# Swapping residues in an antibody Fv against a DUF465 protein

The target was a bacterial DUF465 domain-containing protein: MDQRERELMEKYAPQDEELRTLQGEHALYGKQLEKLESKPYRTPAEDMQVKQLKKQKLEAKTKLVAILERYAREA

The starting Fv, numbered sequentially along each chain, was: VH: QVQLVQSGAEVKKPGSSVKVSCKASGGSFNSNGLSWVRQAPGQGLEWMGGIILKIGNTNYAQKFQGRVTITADESTSTAYMELSSLRSEDTAVYYCARFAEEVYGLAFWGQGTLVTVSS VL: DIQMTQSPSSLSASVGDRVTITCRASQSIGSYLNWYQQKPGKAPKLLIYAASSLSSGVPSRFSGSGSGTDFTLTISSLQPEDFATYYCQQYDDKPFTFGQGTKVEIK

Predicted structure:
């Protein structure tokens, strides 16, 4: 999370449950990825799970950034 | 269709306060932000501040910090701008304007409220 | 605060002329730049958003271009109803400052 995103989260997350939920989801997917990616070898099923988790993590981040950037420019 | 109707013109003395209302109709009141923009006679537009209606966060231009308060009442779909410690330089038309997400800009404007500050 | 400087402050042109108005930001604002038209006694009207996108119902003779610090509004063939004052506004960072305006008069 870059400095701008951190500043916007500090400003808006206290009043917005959706932002807090998306941040938690992104962090959760990141922890799950760390666990799988720390393995020296993965099964084909685990490789598929890594791809799915990367997609879910990106989606959560994309939604979170879209809300923050909207708030930054809406008023 | 979103419409914004503002309260009527006011004449005020220096040192007093004014509170201008902006009633919204059409669309969802809480779905987008609302800004206050003023224009002194013969002058340009000046952004004063705004409110993110969904979460209640307000932001003010530093020039007005400490003198302006923006509030909203969801039950009446009305936003308010209060400007205190009025000076003759505060004579202006005051507009409320709504942000529209599809154009990332102030797409809907009230008719304006003339506030005249004179002794 | 991000300063927005419009040029010229006023201009006079004939019907059919190509008119160009410029707006310069004191720092990069990406494409977070809107243009508004205001006629006397009326509220401003959004013409262009995101530097180059036309708002609904705006005639195609209006166009916007630029990114970063330098932006232009062009009217390809000026019409009598285009008599107005034009404002740029940045919405990259608060406060969402306007340029000082460009008054366009029809000869």

All structures and binding changes here came from a model's predictions, and none was measured.

Candidate 1. With heavy N59Q, predicted affinity rose. Asn59 in CDR-H2 had hydrogen-bonded to target Lys11 and the backbone of Ala75, whereas the longer glutamine only grazed Lys11 and Tyr12. Heavy Ser35 and Trp47 now bonded to Ala75, so the gain may have come from resettling the target's tail, though other contacts were lost. This became the running best.

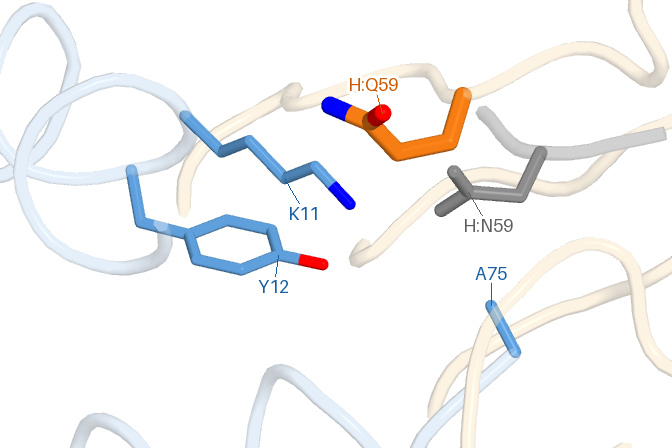
Heavy N59Q near target Lys11, Tyr12 and Ala75, with the old side chain gray, the new one orange and target residues blue. In every panel, a dashed line is a polar contact in that particular model; the text follows the consensus of the predictions, so the two can differ.

Candidate 2. Heavy N57D was predicted to bind far worse. Asn57 in CDR-H2 had hydrogen-bonded to target Gln15 and the Lys11 backbone while resting against Tyr12 and Gln15. Aspartate kept only the Tyr12 contact, probably because its side chain, though similar in shape, cannot donate a hydrogen bond.

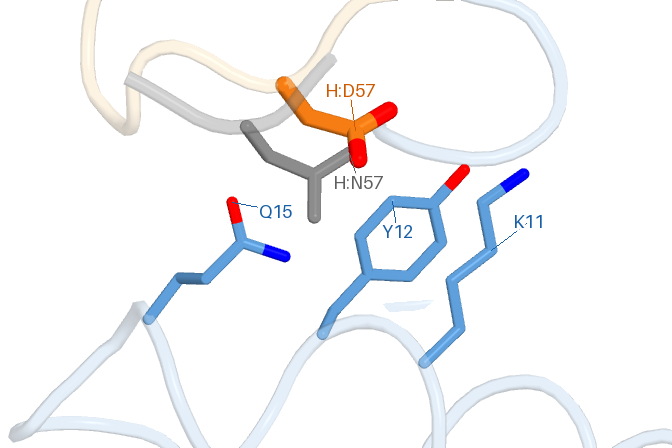
Heavy N57D with target Lys11, Tyr12 and Gln15.

Candidate 3. Heavy E101D with light D92W/K94Y sent predicted affinity sharply down, and the model could not place the binder reliably. Heavy Glu101 had formed a salt bridge with target Arg70, and light Asp92 with Arg73. Light Lys94 had bonded to Tyr12 and the backbone of Tyr71 and Glu74. Aromatic rings would poorly replace those charged groups, but no swap was isolated.

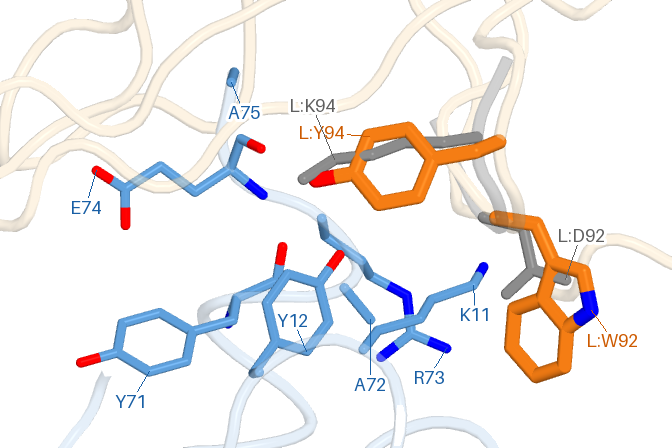
Light K94Y/D92W laid onto the earlier pose, near target Tyr12, Tyr71, Arg73 and Glu74.

Candidate 4. Predicted affinity fell with heavy S31R/E101R and light D93S. Heavy Arg101 in CDR-H3 traded the salt bridge with target Arg70 for one with Glu74, leaving like charges close together. Heavy position 31 lost its backbone bond to Arg70, while light position 93 made no lasting contact either way. The disruption around Arg70 may have mattered.

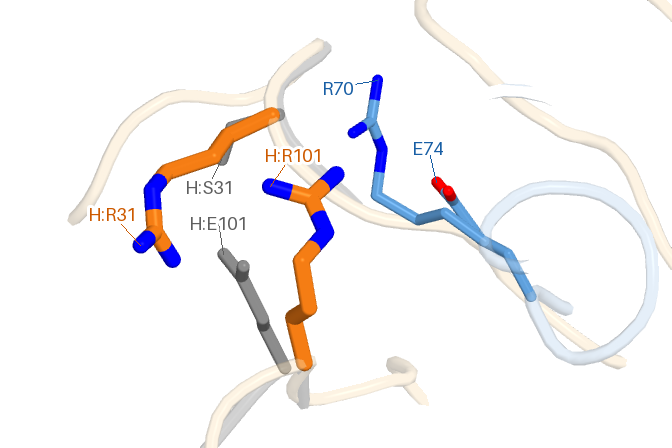
Heavy E101R/S31R with target Arg70 and Glu74.

Candidate 5. Heavy E101R/Y104L plus light S53N was predicted to bind worse. Heavy Arg101 again paired with target Glu74 while crowding Arg70. Heavy Tyr104 had lain against Arg70 and Arg73, as aromatic rings often do with arginine, and leucine held neither. Light position 53 stayed out of contact. Either heavy swap could have contributed.

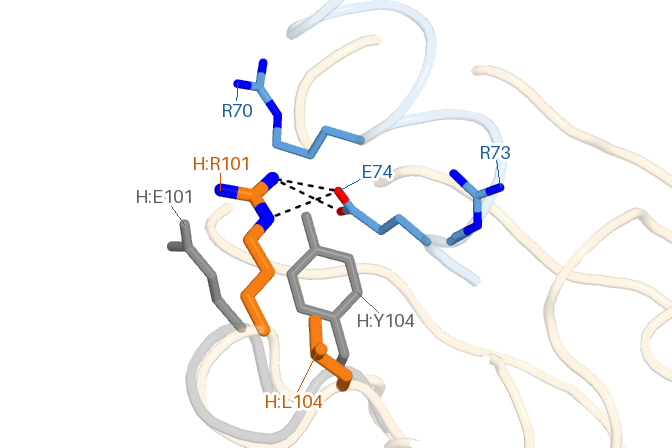
Heavy E101R/Y104L with target Arg70, Arg73 and Glu74.

Candidate 6. Heavy I55R brought a large fall in predicted affinity and left no trustworthy pose. Ile55 in CDR-H2 had nestled against target Asp16 and Tyr71. Despite the nearby acid, a long, charged side chain apparently could not replace that compact, nonpolar one.

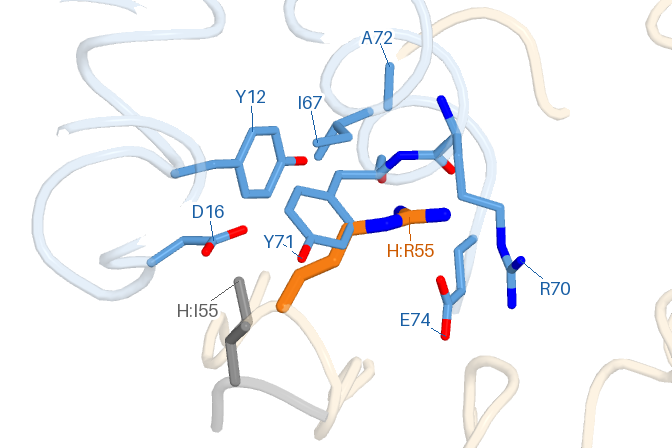
Heavy I55R laid onto the earlier pose, near target Tyr12, Asp16, Arg70 and Tyr71.

Candidate 7. The pair heavy G50N/I55L was predicted to bind far worse, with no reliable placement. Gly50 had just brushed target Ala75, so a side chain there might crowd the tail. Leucine kept position 55 nonpolar but changed the branching that had fitted against Asp16 and Tyr71. The effects could not be separated.

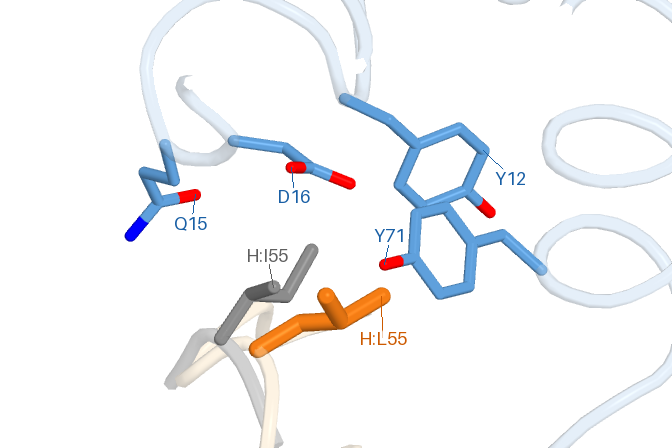
Heavy I55L laid onto the earlier pose, near target Tyr12, Gln15, Asp16 and Tyr71.

Candidate 8. Heavy L106Y with light F96R was predicted to bind better. Light Phe96 in CDR-L3 had leaned on the target's tail, but arginine hydrogen-bonded to the backbone from Ala72 through Ala75. Heavy Tyr106 also bonded to the Ala75 backbone, which leucine had not reached. Donors suit exposed carbonyls, and together these may have outweighed losing the salt bridge from heavy Glu101 to target Arg70. Both swaps joined the running best.

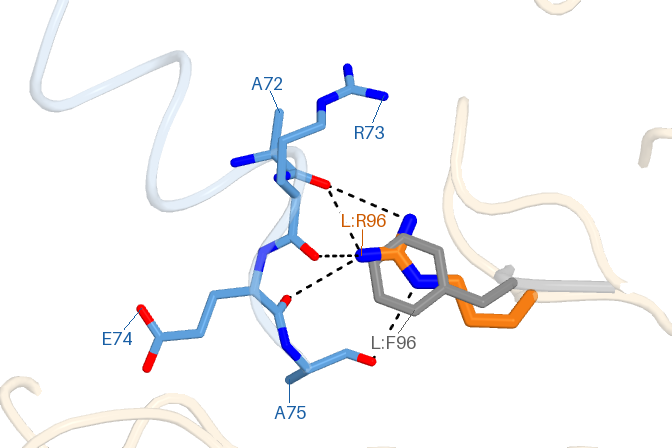
Light F96R with target Ala72, Arg73, Glu74 and Ala75.

Candidate 9. Predicted affinity rose with heavy N32G/F99G/E101R. Gly99 gave up the phenylalanine's contacts with target Arg73, Glu74 and Ala75, and position 32 still only skimmed Glu74. Position 101 had already lost its salt bridge, and arginine made no lasting contact. Heavy Tyr104 now met Glu74 and light Lys94 met Ala75, perhaps because the tail had more room, but the contacts did not clearly explain the gain. All three swaps were carried forward.

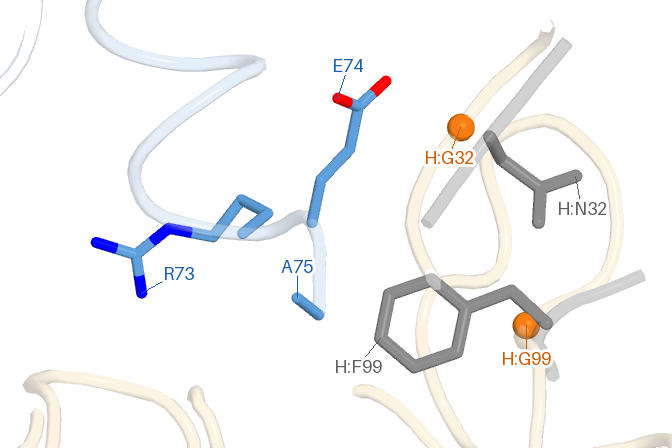
Heavy F99G/N32G with target Arg73, Glu74 and Ala75.

Candidate 10. Under heavy G50D/Y106L and light Y32S, predicted affinity fell steeply and the pose changed. Heavy Leu106 lost the bond to target Ala75, and light Ser32 in CDR-L1 lost the tyrosine's bond to Glu69 and its contact with Arg73. Heavy Asp50 ended up near target Glu25, another negative charge. Any of these could have hurt.

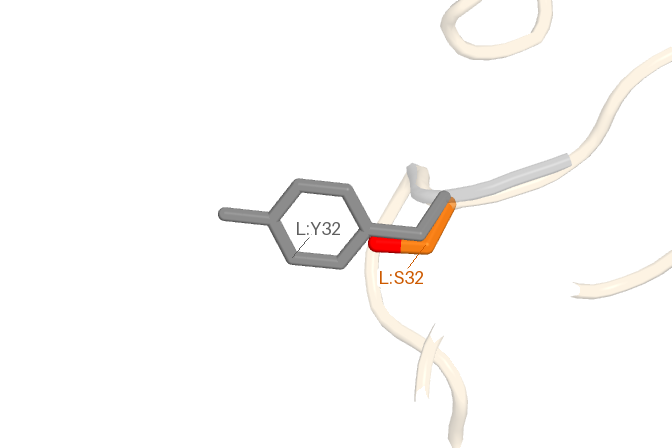
Light Y32S with the old binder laid onto the new pose, and no target residue close enough to draw.

Candidate 11. Light Y32E/R96Q was predicted to bind far worse, and no dependable complex emerged. Glutamate removed the ring against target Arg73 and would have put an acid near Glu69. Glutamine, shorter and neutral, seemed unlikely to match light Arg96's bonds along the backbone of target Ala72, Arg73 and Glu74.

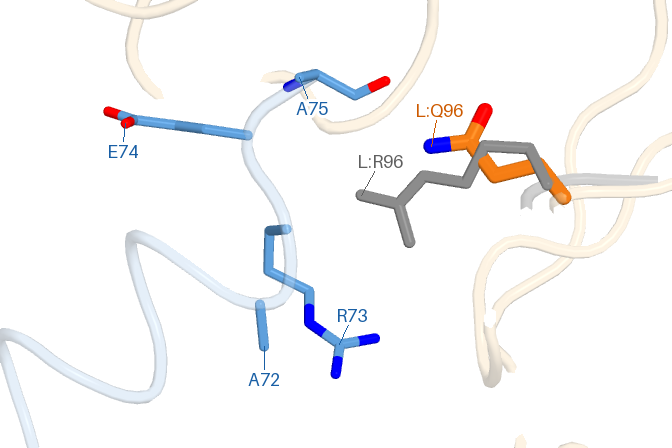
Light R96Q laid onto the earlier pose, near target Ala72, Arg73, Glu74 and Ala75.

Candidate 12. Combining heavy I55F and light Y91G lowered predicted affinity greatly. Heavy Phe55 still touched target Gln15, Asp16 and Tyr71, but neighboring Asn57 lost its bond to the Lys11 backbone. Light Gly91 in CDR-L3 kept the backbone bond to target Arg73 but had no ring to support that side chain. Poorer fit at either site was plausible.

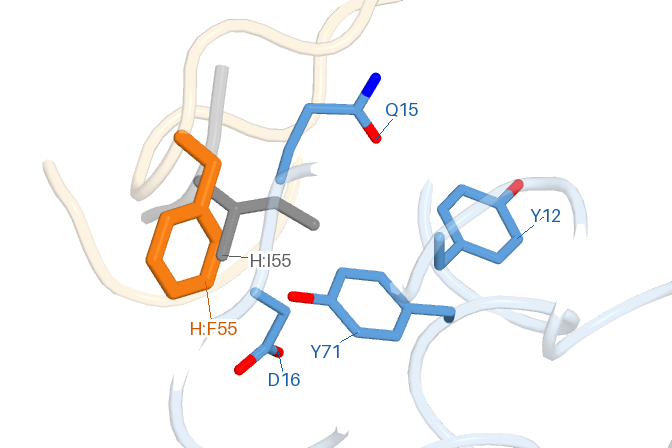
Heavy I55F with target Tyr12, Gln15, Asp16 and Tyr71.

Candidate 13. For heavy G32Y with light Y91F, predicted affinity fell. Heavy Tyr32, like the glycine, hardly reached target Glu74. Light Phe91 stayed against Arg73 but lost the backbone bond, which suggested a shift, since the missing hydroxyl had not made that bond. Contacts were gained and lost elsewhere, leaving the cause unclear.

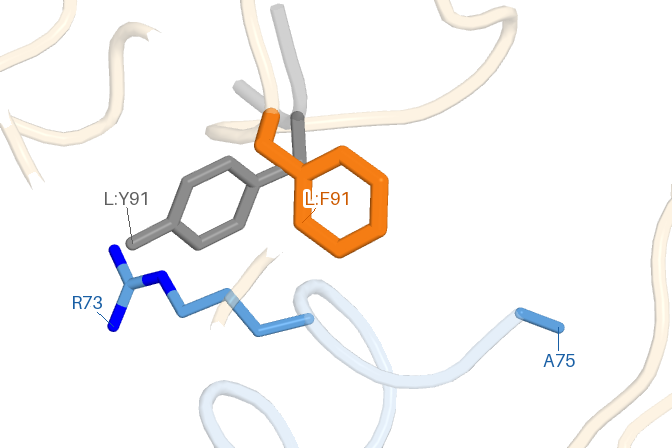
Light Y91F with target Arg73 and Ala75.

Candidate 14. Heavy S35N/G50A and light Y91E gave a design predicted to bind far worse, with its placement uncertain. Heavy Ser35 had bonded to the target Ala75 backbone, and both heavy swaps added bulk there. Glutamate offered target Arg73 an opposite charge but removed the ring it had rested on. Crowding or lost packing could have been responsible.

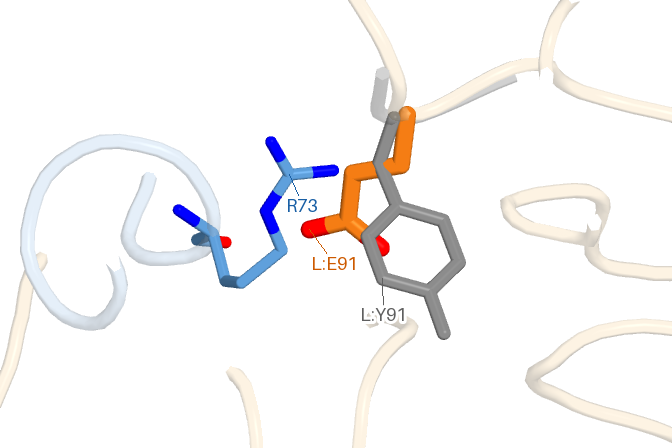
Light Y91E laid onto the earlier pose, beside target Arg73.

Candidate 15. Heavy N57L/Q59N/Y104P was predicted to bind worse. Leu57 kept touching target Tyr12 and Gln15 but lacked the asparagine's hydrogen bonds, and Pro104 lost the tyrosine's contacts with Arg73 and Glu74. Restoring Asn59 did not restore its original bonds. The losses at 57 and 104 seemed the likelier causes.

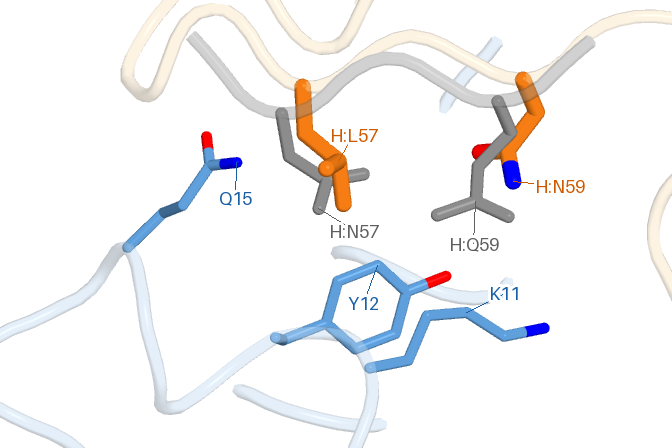
Heavy N57L/Q59N with target Lys11, Tyr12 and Gln15.

Candidate 16. Predicted affinity dropped far with heavy G50W and light Y32W, and the model settled on no convincing pose. Heavy Trp50 probably demanded too much space beside target Ala75. Light Trp32 stayed aromatic, which could suit target Arg73, but lacked the hydroxyl available to Glu69.

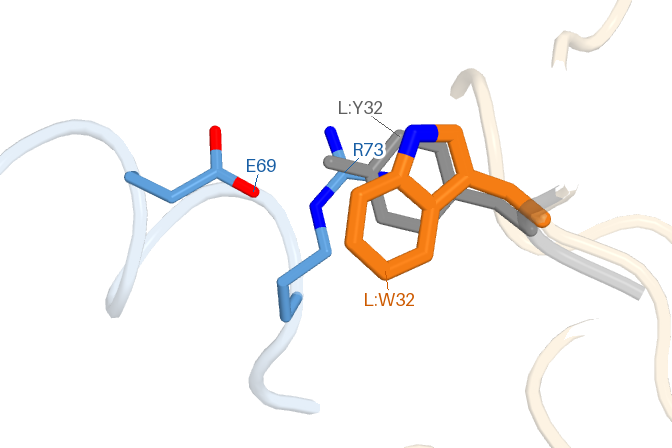
Light Y32W laid onto the earlier pose, near target Glu69 and Arg73.

Candidate 17. Heavy S35R/I52L with light K94A was predicted to bind far worse. Heavy Arg35 bonded to the backbone of target Glu74 instead of Ala75, and heavy Leu52 extended its packing from Tyr12 and Tyr71 to the tail. Light Ala94, however, lost all the lysine's contacts, including bonds to Tyr12, Tyr71 and Glu74. The new packing apparently did not compensate.

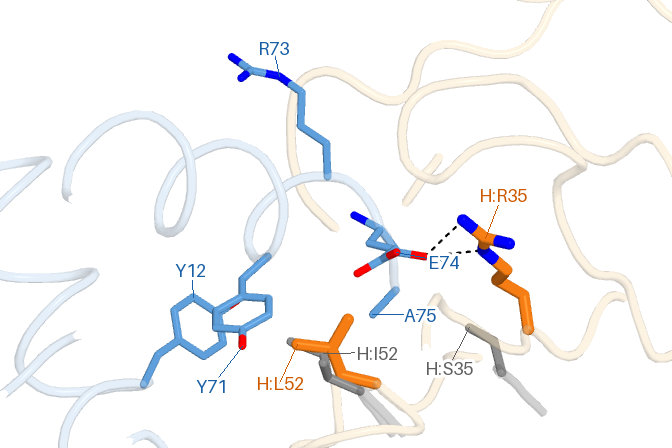
Heavy I52L/S35R with target Tyr12, Tyr71, Arg73, Glu74 and Ala75.

The overall best was candidate 9, carrying heavy N32G/N59Q/F99G/E101R/L106Y and light F96R. It had a confidently modelled interface and was predicted to bind far better than the start.

Its sequence was: VH: QVQLVQSGAEVKKPGSSVKVSCKASGGSFNSGGLSWVRQAPGQGLEWMGGIILKIGNTQYAQKFQGRVTITADESTSTAYMELSSLRSEDTAVYYCARGAREVYGYAFWGQGTLVTVSS VL: DIQMTQSPSSLSASVGDRVTITCRASQSIGSYLNWYQQKPGKAPKLLIYAASSLSSGVPSRFSGSGSGTDFTLTISSLQPEDFATYYCQQYDDKPRTFGQGTKVEIK

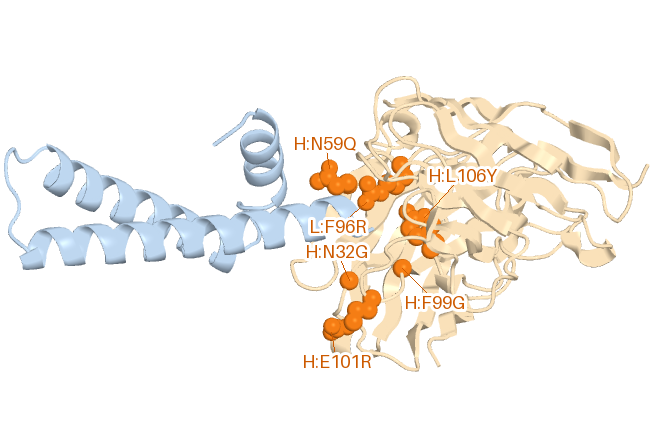
The final complex, with the target pale blue, the binder pale orange and side chains that differ from the start as orange spheres.

The predictions favored a binder that cradled the target's C-terminal residues, Ala72 to Ala75, with hydrogen-bond donors: light Arg96 and Lys94, and heavy Tyr106 and Ser35. Target Arg73 suited aromatic neighbors at light Tyr32, light Tyr91 and heavy Tyr104, plus an acid at light Asp92. On the patch formed by target Tyr12, Gln15, Asp16 and Tyr71, the model favored compact isoleucines at heavy 52 and 55 and a neutral amide at heavy 57. Heavy Gln59 helped, apparently indirectly.

The clearest things to avoid, each tested alone, were aspartate at heavy 57 and arginine at heavy 55. Designs that enlarged heavy Gly50 or Ser35, or replaced light Lys94 or the tyrosines around target Arg73, were also predicted to bind worse, though those swaps always came with others. Arginine at heavy 101 appeared in both better and worse designs, so the predictions gave no general rule for it.